The starting design was a helical minibinder of 83 residues, with its first two helices laid against a hemerythrin-like domain-containing protein from Actinomycetota. All structures and binding outcomes here were computed, not measured.

Target sequence: MCSYCGCKDIDLIGRYMDEHEQLVNELGILRRACDKQDLDAVQAACAHLAGLMQPHFDSEERSLFAVLREDEDFTEHVDDLCAEHGDLWGLFDAVKQGDFGGYKAFEDRLRVHMDREDNGLFPAAAVSLDGPSWERIMELA

Starting binder sequence: MSIKSKFIRFSLHIARNYGDKEFARAFNAFMLAYPEMDKEEALEELKELLERAKNIKDEEDREEVEEFLREVIKEIEEEIKRR

On binder helix 1, Leu12 sat among target Phe74, His77, Leu121 and Ala124, while Ile8 met target Phe74 and Ser128. Polar contacts flanked this largely hydrophobic patch: binder Lys4 with target Val127, Ser5 and Arg9 with target Asp73, and Arg16 with target Asp80. On helix 2, Lys21 paired with target Asp115, Asn28 hydrogen-bonded to the backbone of target Asn119, and Met31 and Leu32 covered target Val127. Each variant was built from and compared with the reference, the best design at that point.

Leu12 to Glu and Asn28 to Tyr made the first variant. Of the two designs, the reference was by far the better predicted binder. No reliable pose emerged for the variant. Glutamate probably paid a heavy price for burying a charge where leucine had lain, though the loss of asparagine's hydrogen bond may also have mattered.

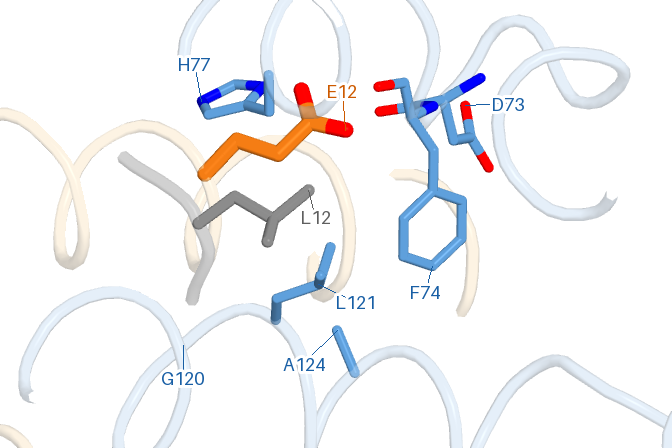
Leu12 to Glu on the reference pose, with the old side chain gray, the new one orange, and target residues including Phe74, His77 and Leu121 blue. Throughout, dashed lines are the polar contacts of just the one model drawn; the description keeps to bonds found in a majority of the models.

Ile8 to Leu with Leu12 to Ile appeared severely detrimental to predicted binding. The model could not place the binder with confidence. Both mutations preserved size and hydrophobicity while moving a branch point, which suggested that the surface around target Phe74 was sensitive to shape.

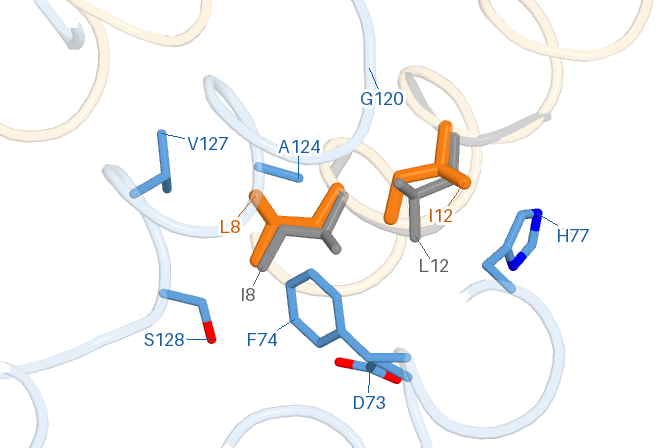
Ile8 to Leu and Leu12 to Ile on the reference pose, beside target Phe74, His77 and Ser128.

With Lys4 to Trp, Ser5 to His and Leu12 to Thr, the target was expected to find the binder a much looser partner. The pose was uncertain. Two residues that had hydrogen-bonded to target Val127 and Asp73 were replaced by rings, and threonine was probably too short and polar to fill leucine's place.

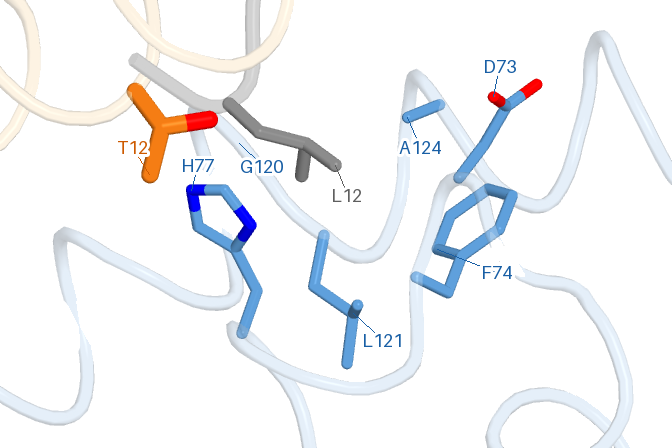
Leu12 to Thr on the reference pose, among target Phe74, His77, Leu121 and Ala124.

Ala15 to Ser and Arg16 to Lys: predicted binding improved over the reference. Lysine kept the salt bridge to target Asp80 and packed against target Arg116, where there had been a backbone hydrogen bond. Serine, like alanine, only grazed the target, though it now also reached target His77. Neither mutation was tested alone, and both were carried forward.

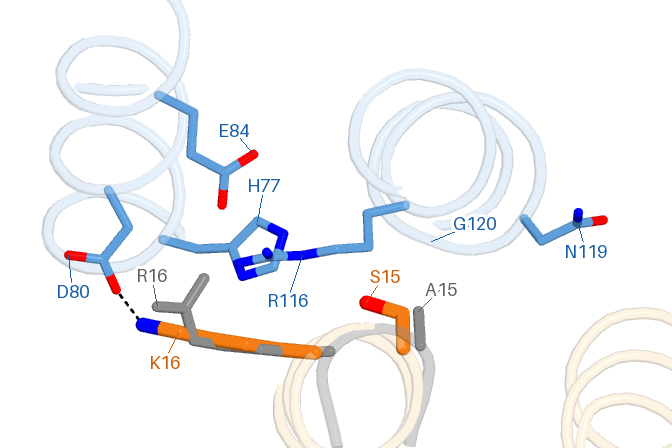
Ala15 to Ser and Arg16 to Lys, near target His77, Asp80 and Arg116.

Between the new reference and a variant carrying Ile8 to Glu and Leu12 to Glu, the predictions strongly preferred the reference. No dependable complex was obtained. Both hydrophobic neighbors of target Phe74 had become carboxylates, which are costly to strip of water and may have been repelled by target Asp73.

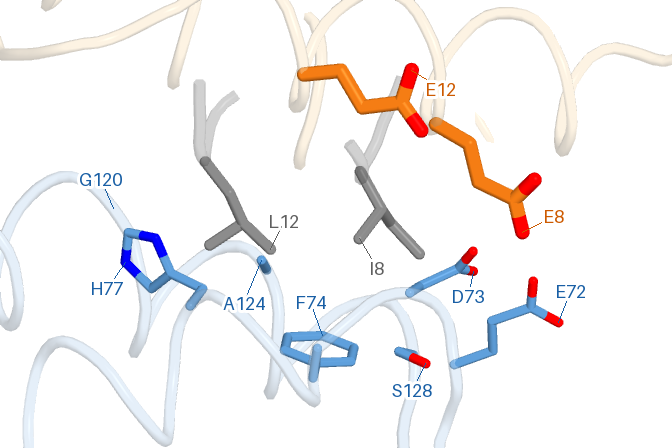
Ile8 to Glu and Leu12 to Glu on the reference pose, near target Glu72, Asp73 and Phe74.

Ile8 to Met, Lys16 to Tyr and Leu32 to Ile together looked very damaging to modelled binding. With no trustworthy pose, the cause could only be inferred. Tyrosine lacked the charge to pair with target Asp80, and the other mutations reshaped side chains that had fitted against target Phe74 and Val127.

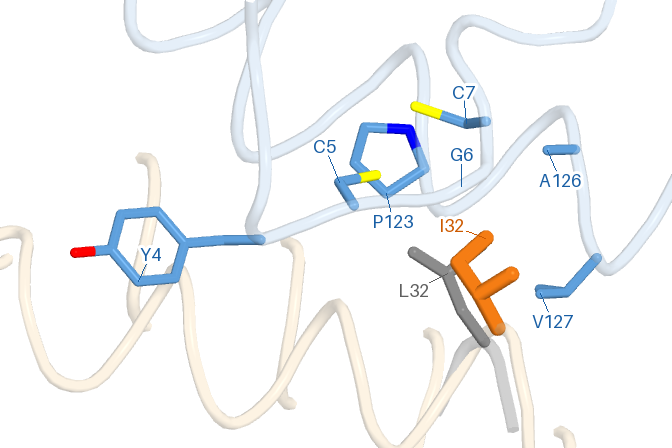
Leu32 to Ile, beside target Tyr4, Pro123 and Val127.

Introducing Lys4 to Arg and Ser15 to Phe was predicted to give the target a far looser partner. The binder found no convincing placement. Serine had lain just within reach of target His77, Arg116, Asn119 and Gly120, so a phenyl ring may not have had room. Arginine could also have disturbed lysine's hold on target Val127.

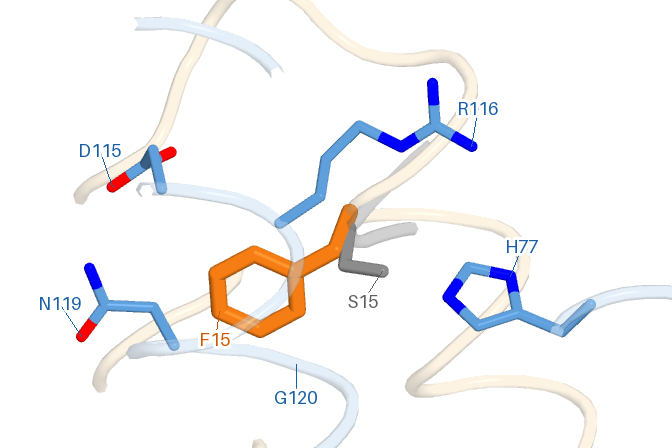
Ser15 to Phe, facing target His77, Arg116, Asn119 and Gly120.

Leu12 to Asn, Ser15 to Asn and Arg25 to Glu: computed binding deteriorated sharply versus the reference. The pose was again unresolved. A polar amide in leucine's hydrophobic site seemed the likeliest cause, but position 15 had also grown, and position 25 had turned negative near target Asp115.

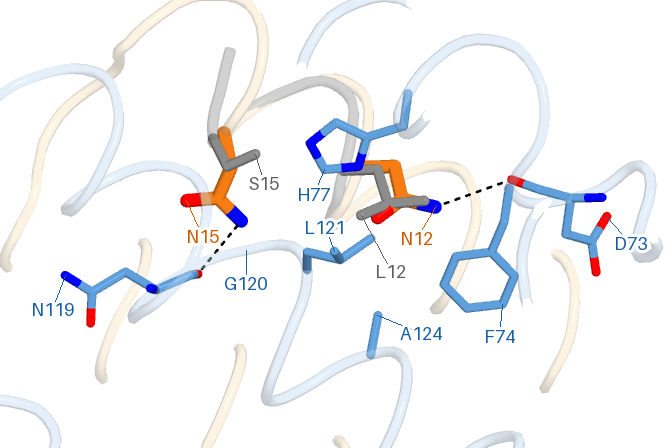
Leu12 to Asn and Ser15 to Asn, with target Phe74, His77, Asn119 and Leu121.

Ser11 to Val and Ala24 to Ile came next, and of the two designs the variant was the better predicted binder. Serine had brushed only target Gly120, whereas valine also skimmed target Asn119 and Ala124. Isoleucine just reached target Asn119, which alanine had not. The added bulk may have filled gaps at the interface, although binder Met31 lost contact with target Ala124. This variant became the reference.

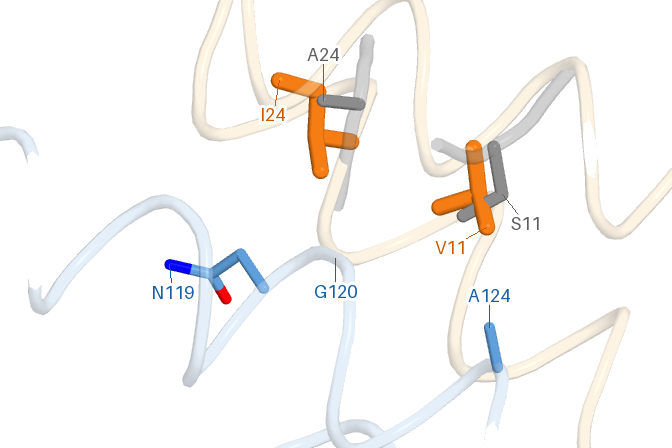
Ser11 to Val and Ala24 to Ile, near target Asn119, Gly120 and Ala124.

Arg9 to Leu, Tyr18 to Gln and Asn28 to Lys appeared highly detrimental in the prediction. Leucine still touched target Asp73 but could not form a salt bridge. Lysine hydrogen-bonded to target Asn119, though no longer to its backbone, and binder Lys4 stopped packing against target Val127. New contacts from glutamine to target Val112 and from binder Lys28 to target Cys5 evidently did not compensate.

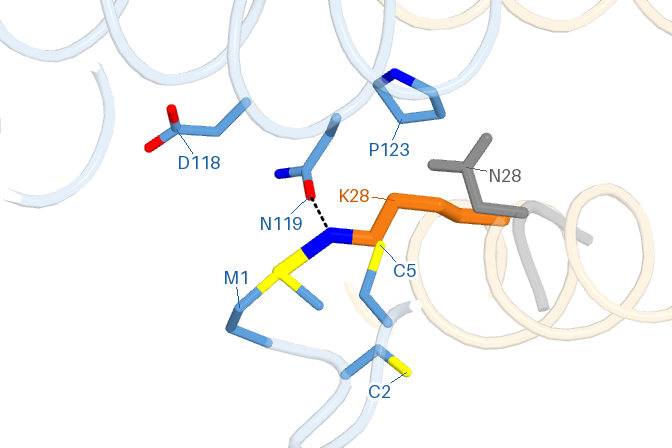
Asn28 to Lys, among target Cys5, Asn119 and Pro123.

With Tyr18 to Gln and Met31 to Trp built in, the target was expected to find an essentially unchanged partner. Tryptophan kept methionine's contacts with target Pro123 and Val127, reached target Ala124 and hydrogen-bonded to the proline's backbone. Glutamine again met target Val112. Binder Leu32 lost its contact with target Val127, perhaps offsetting these gains, and the reference stayed.

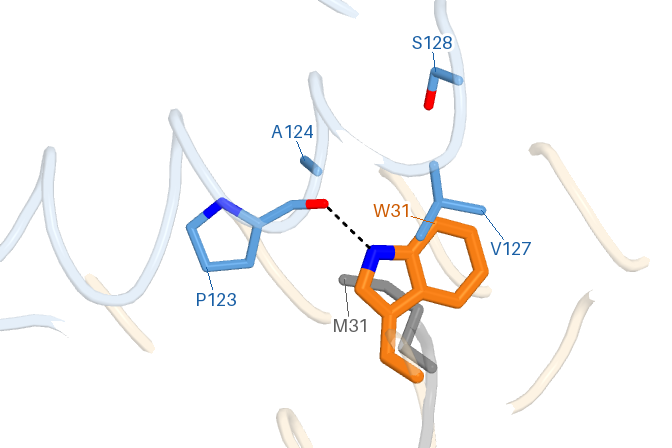
Met31 to Trp, against target Pro123, Ala124 and Val127.

Val11 to Ala and Leu32 to Phe: modelled binding held about steady. Alanine gave up valine's light contacts, while phenylalanine retained target Val127 and extended to target Cys5 and Gly6. Binder Ile8 and Met31 each traded a contact for one with target Ala124. The packing seemed to have been redistributed without net benefit, and neither mutation was kept.

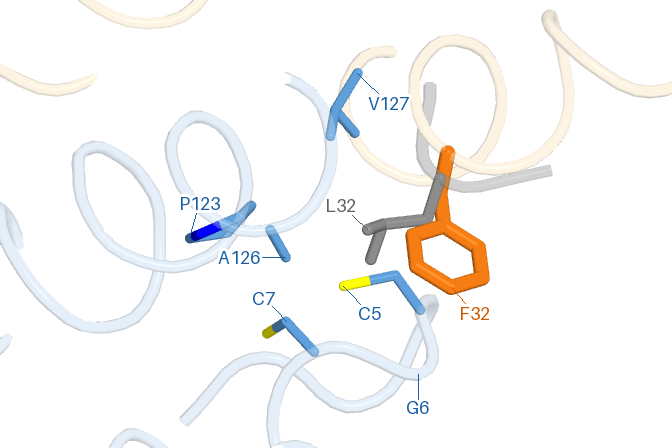
Leu32 to Phe, beside target Cys5, Gly6 and Val127.

Set against a variant with Val11 to Lys, Ala29 to Phe and Leu32 to Gln, the reference was much the better predicted binder. Lysine and glutamine hydrogen-bonded to the target backbone at Asn119 and Cys5, respectively, and phenylalanine found target Tyr4. However, binder positions 4 and 32 no longer packed against target Val127, and binder Ile8 and Met31 each lost a contact. The established packing was probably worth more than the new bonds.

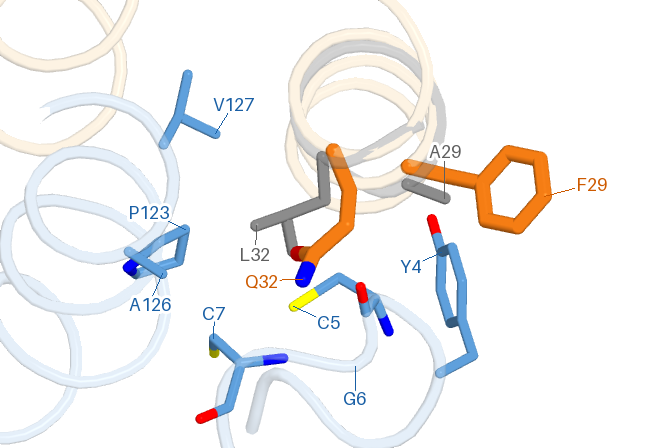
Leu32 to Gln and Ala29 to Phe, with target Tyr4, Cys5 and Val127.

Ile8 to Leu with Arg25 to Gly looked strongly unfavorable for computed binding. Position 8 shifted from target Phe74 and Ser128 to target Ala124 and Val127, abandoning the aromatic ring. Glycine removed only a glancing contact with target Asn119, but its flexibility may have destabilized helix 2. Either effect could have dominated.

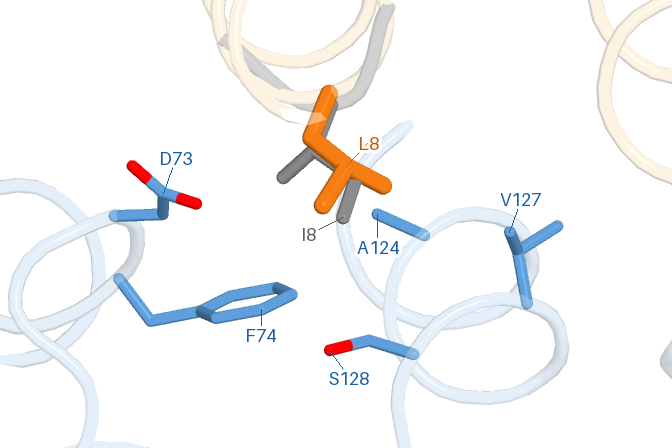
Ile8 to Leu, among target Phe74, Ala124, Val127 and Ser128.

Engineering in Ile24 to Met and Asn28 to Gln was predicted to leave the target a looser partner. Both longer side chains rested on target Asn119, and glutamine preserved the backbone hydrogen bond. Elsewhere, binder Lys16 lost its salt bridge to target Asp80 and binder Ile8 left target Ser128, so accommodating the extra length may have displaced helix 1.

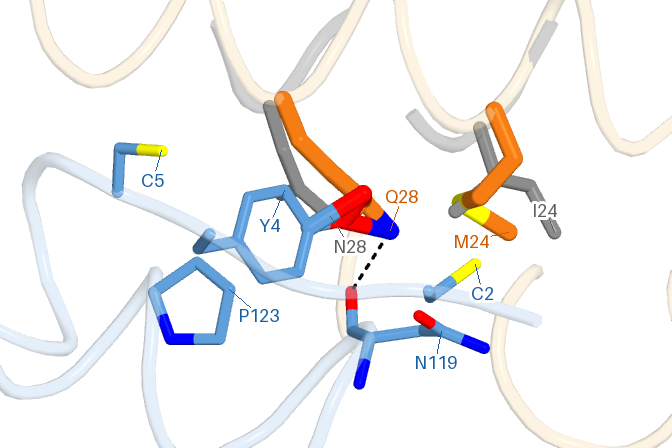
Ile24 to Met and Asn28 to Gln, near target Cys5, Asn119 and Pro123.

Arg25 to Lys, Asn28 to Leu and Ala29 to Val: predicted binding fell far below that of the reference. Lysine grazed target Asn119 as arginine had, and valine just reached target Tyr4. Leucine lay against target Asn119 and Pro123 but could not supply asparagine's hydrogen bond, the most plausible source of the loss.

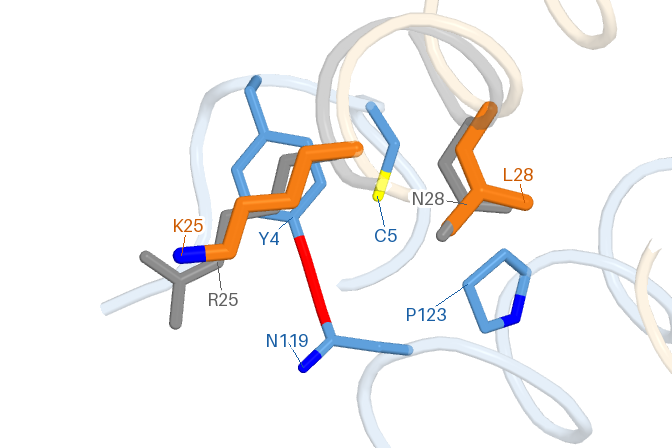
Asn28 to Leu and Arg25 to Lys, beside target Tyr4, Asn119 and Pro123.

Of the reference and a variant with Ile14 to Met, Lys21 to Tyr and Arg82 to Asn, the better modelled binder was the variant. Lys21 had by then only skimmed target Asp115, whereas tyrosine packed against it. Target Asn119 also gained packing from binder Ile24 and a hydrogen bond from binder Arg25. Positions 14 and 82 had no lasting target contact before or after, so the gain plausibly arose along helix 2, though no mutation was isolated. All three were carried forward.

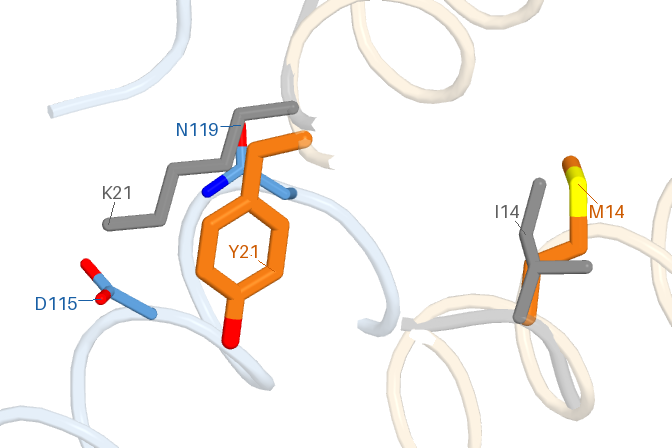
Lys21 to Tyr and Ile14 to Met, with target Asp115 and Asn119.

Val11 to Asn, Tyr21 to Arg and Arg25 to Gln appeared largely inconsequential for predicted binding. Arginine replaced tyrosine's packing with a salt bridge to target Asp115, and asparagine hydrogen-bonded to the backbone of target Gly120. Glutamine kept the bond to target Asn119 and traded contact with target Ser3 for a bond to the backbone of target Met1. The cost of desolvating these groups, and Ile24's lost packing on the target, may have cancelled the gains. The reference was retained.

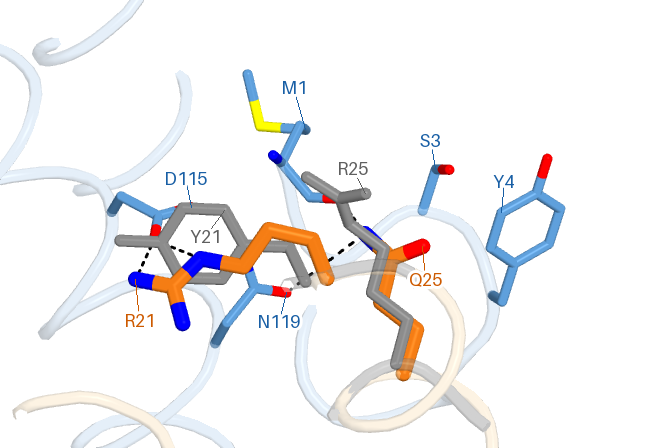
Arg25 to Gln and Tyr21 to Arg, near target Met1, Asp115 and Asn119.

Given Glu59 to Pro and Arg83 to Gln, the binder was expected to remain much the same partner for the target. Position 59 in helix 4 and position 83 at the chain's end made no persistent target contact in either form, consistent with the lack of effect. Neither mutation was adopted.

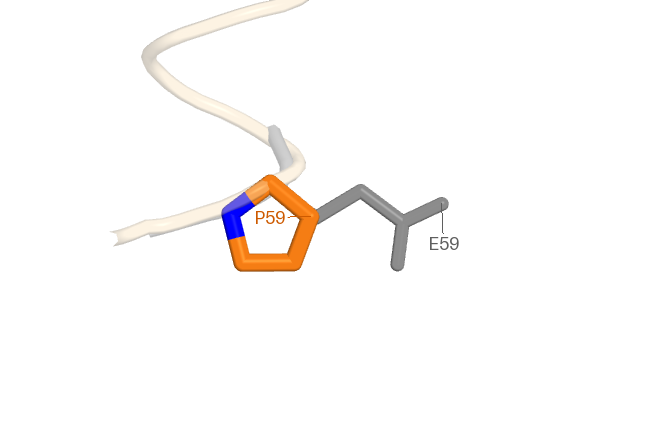
Glu59 to Pro, with no target residue close enough to be drawn.

The best design overall carried Ser11 to Val, Ile14 to Met, Ala15 to Ser, Arg16 to Lys, Lys21 to Tyr, Ala24 to Ile and Arg82 to Asn. It was predicted to bind far better than the start, with a confidently modelled interface.

Final binder sequence: MSIKSKFIRFVLHMSKNYGDYEFIRAFNAFMLAYPEMDKEEALEELKELLERAKNIKDEEDREEVEEFLREVIKEIEEEIKNR

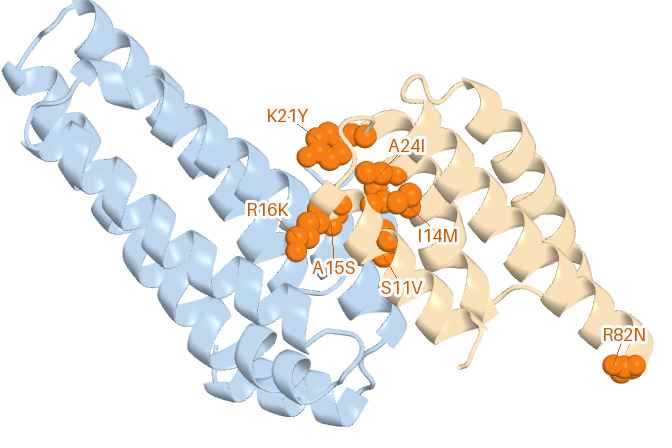
The whole final complex, with the target pale blue, the binder pale orange, and side chains that differ from the start as orange spheres.

The predictions favored a hydrophobic center of binder Ile8 and Leu12 against target Phe74, with binder Asn28 bonded to the backbone of target Asn119. Every variant that altered one of these lost ground, even with conservative replacements, although none changed a single residue alone. Around that center, the favored designs kept positive side chains at positions 9 and 16 for target Asp73 and Asp80, a small residue at 15, and Lys4 and hydrophobic residues at 31 and 32 over target Val127. Aromatic rings were tolerated at 31 and 32.

The predicted gains came around the edges of that center, in combinations that included Ser15 with Lys16, Val11 with Ile24, and Tyr21 facing target Asp115. Positions 11, 21 and 25 also accepted a set of polar alternatives. The predictions argued against charged or polar groups at 8 and 12, bulk at 15, loss of either helix 1 salt bridge, and new peripheral contacts bought at the expense of packing on target Phe74 and Val127.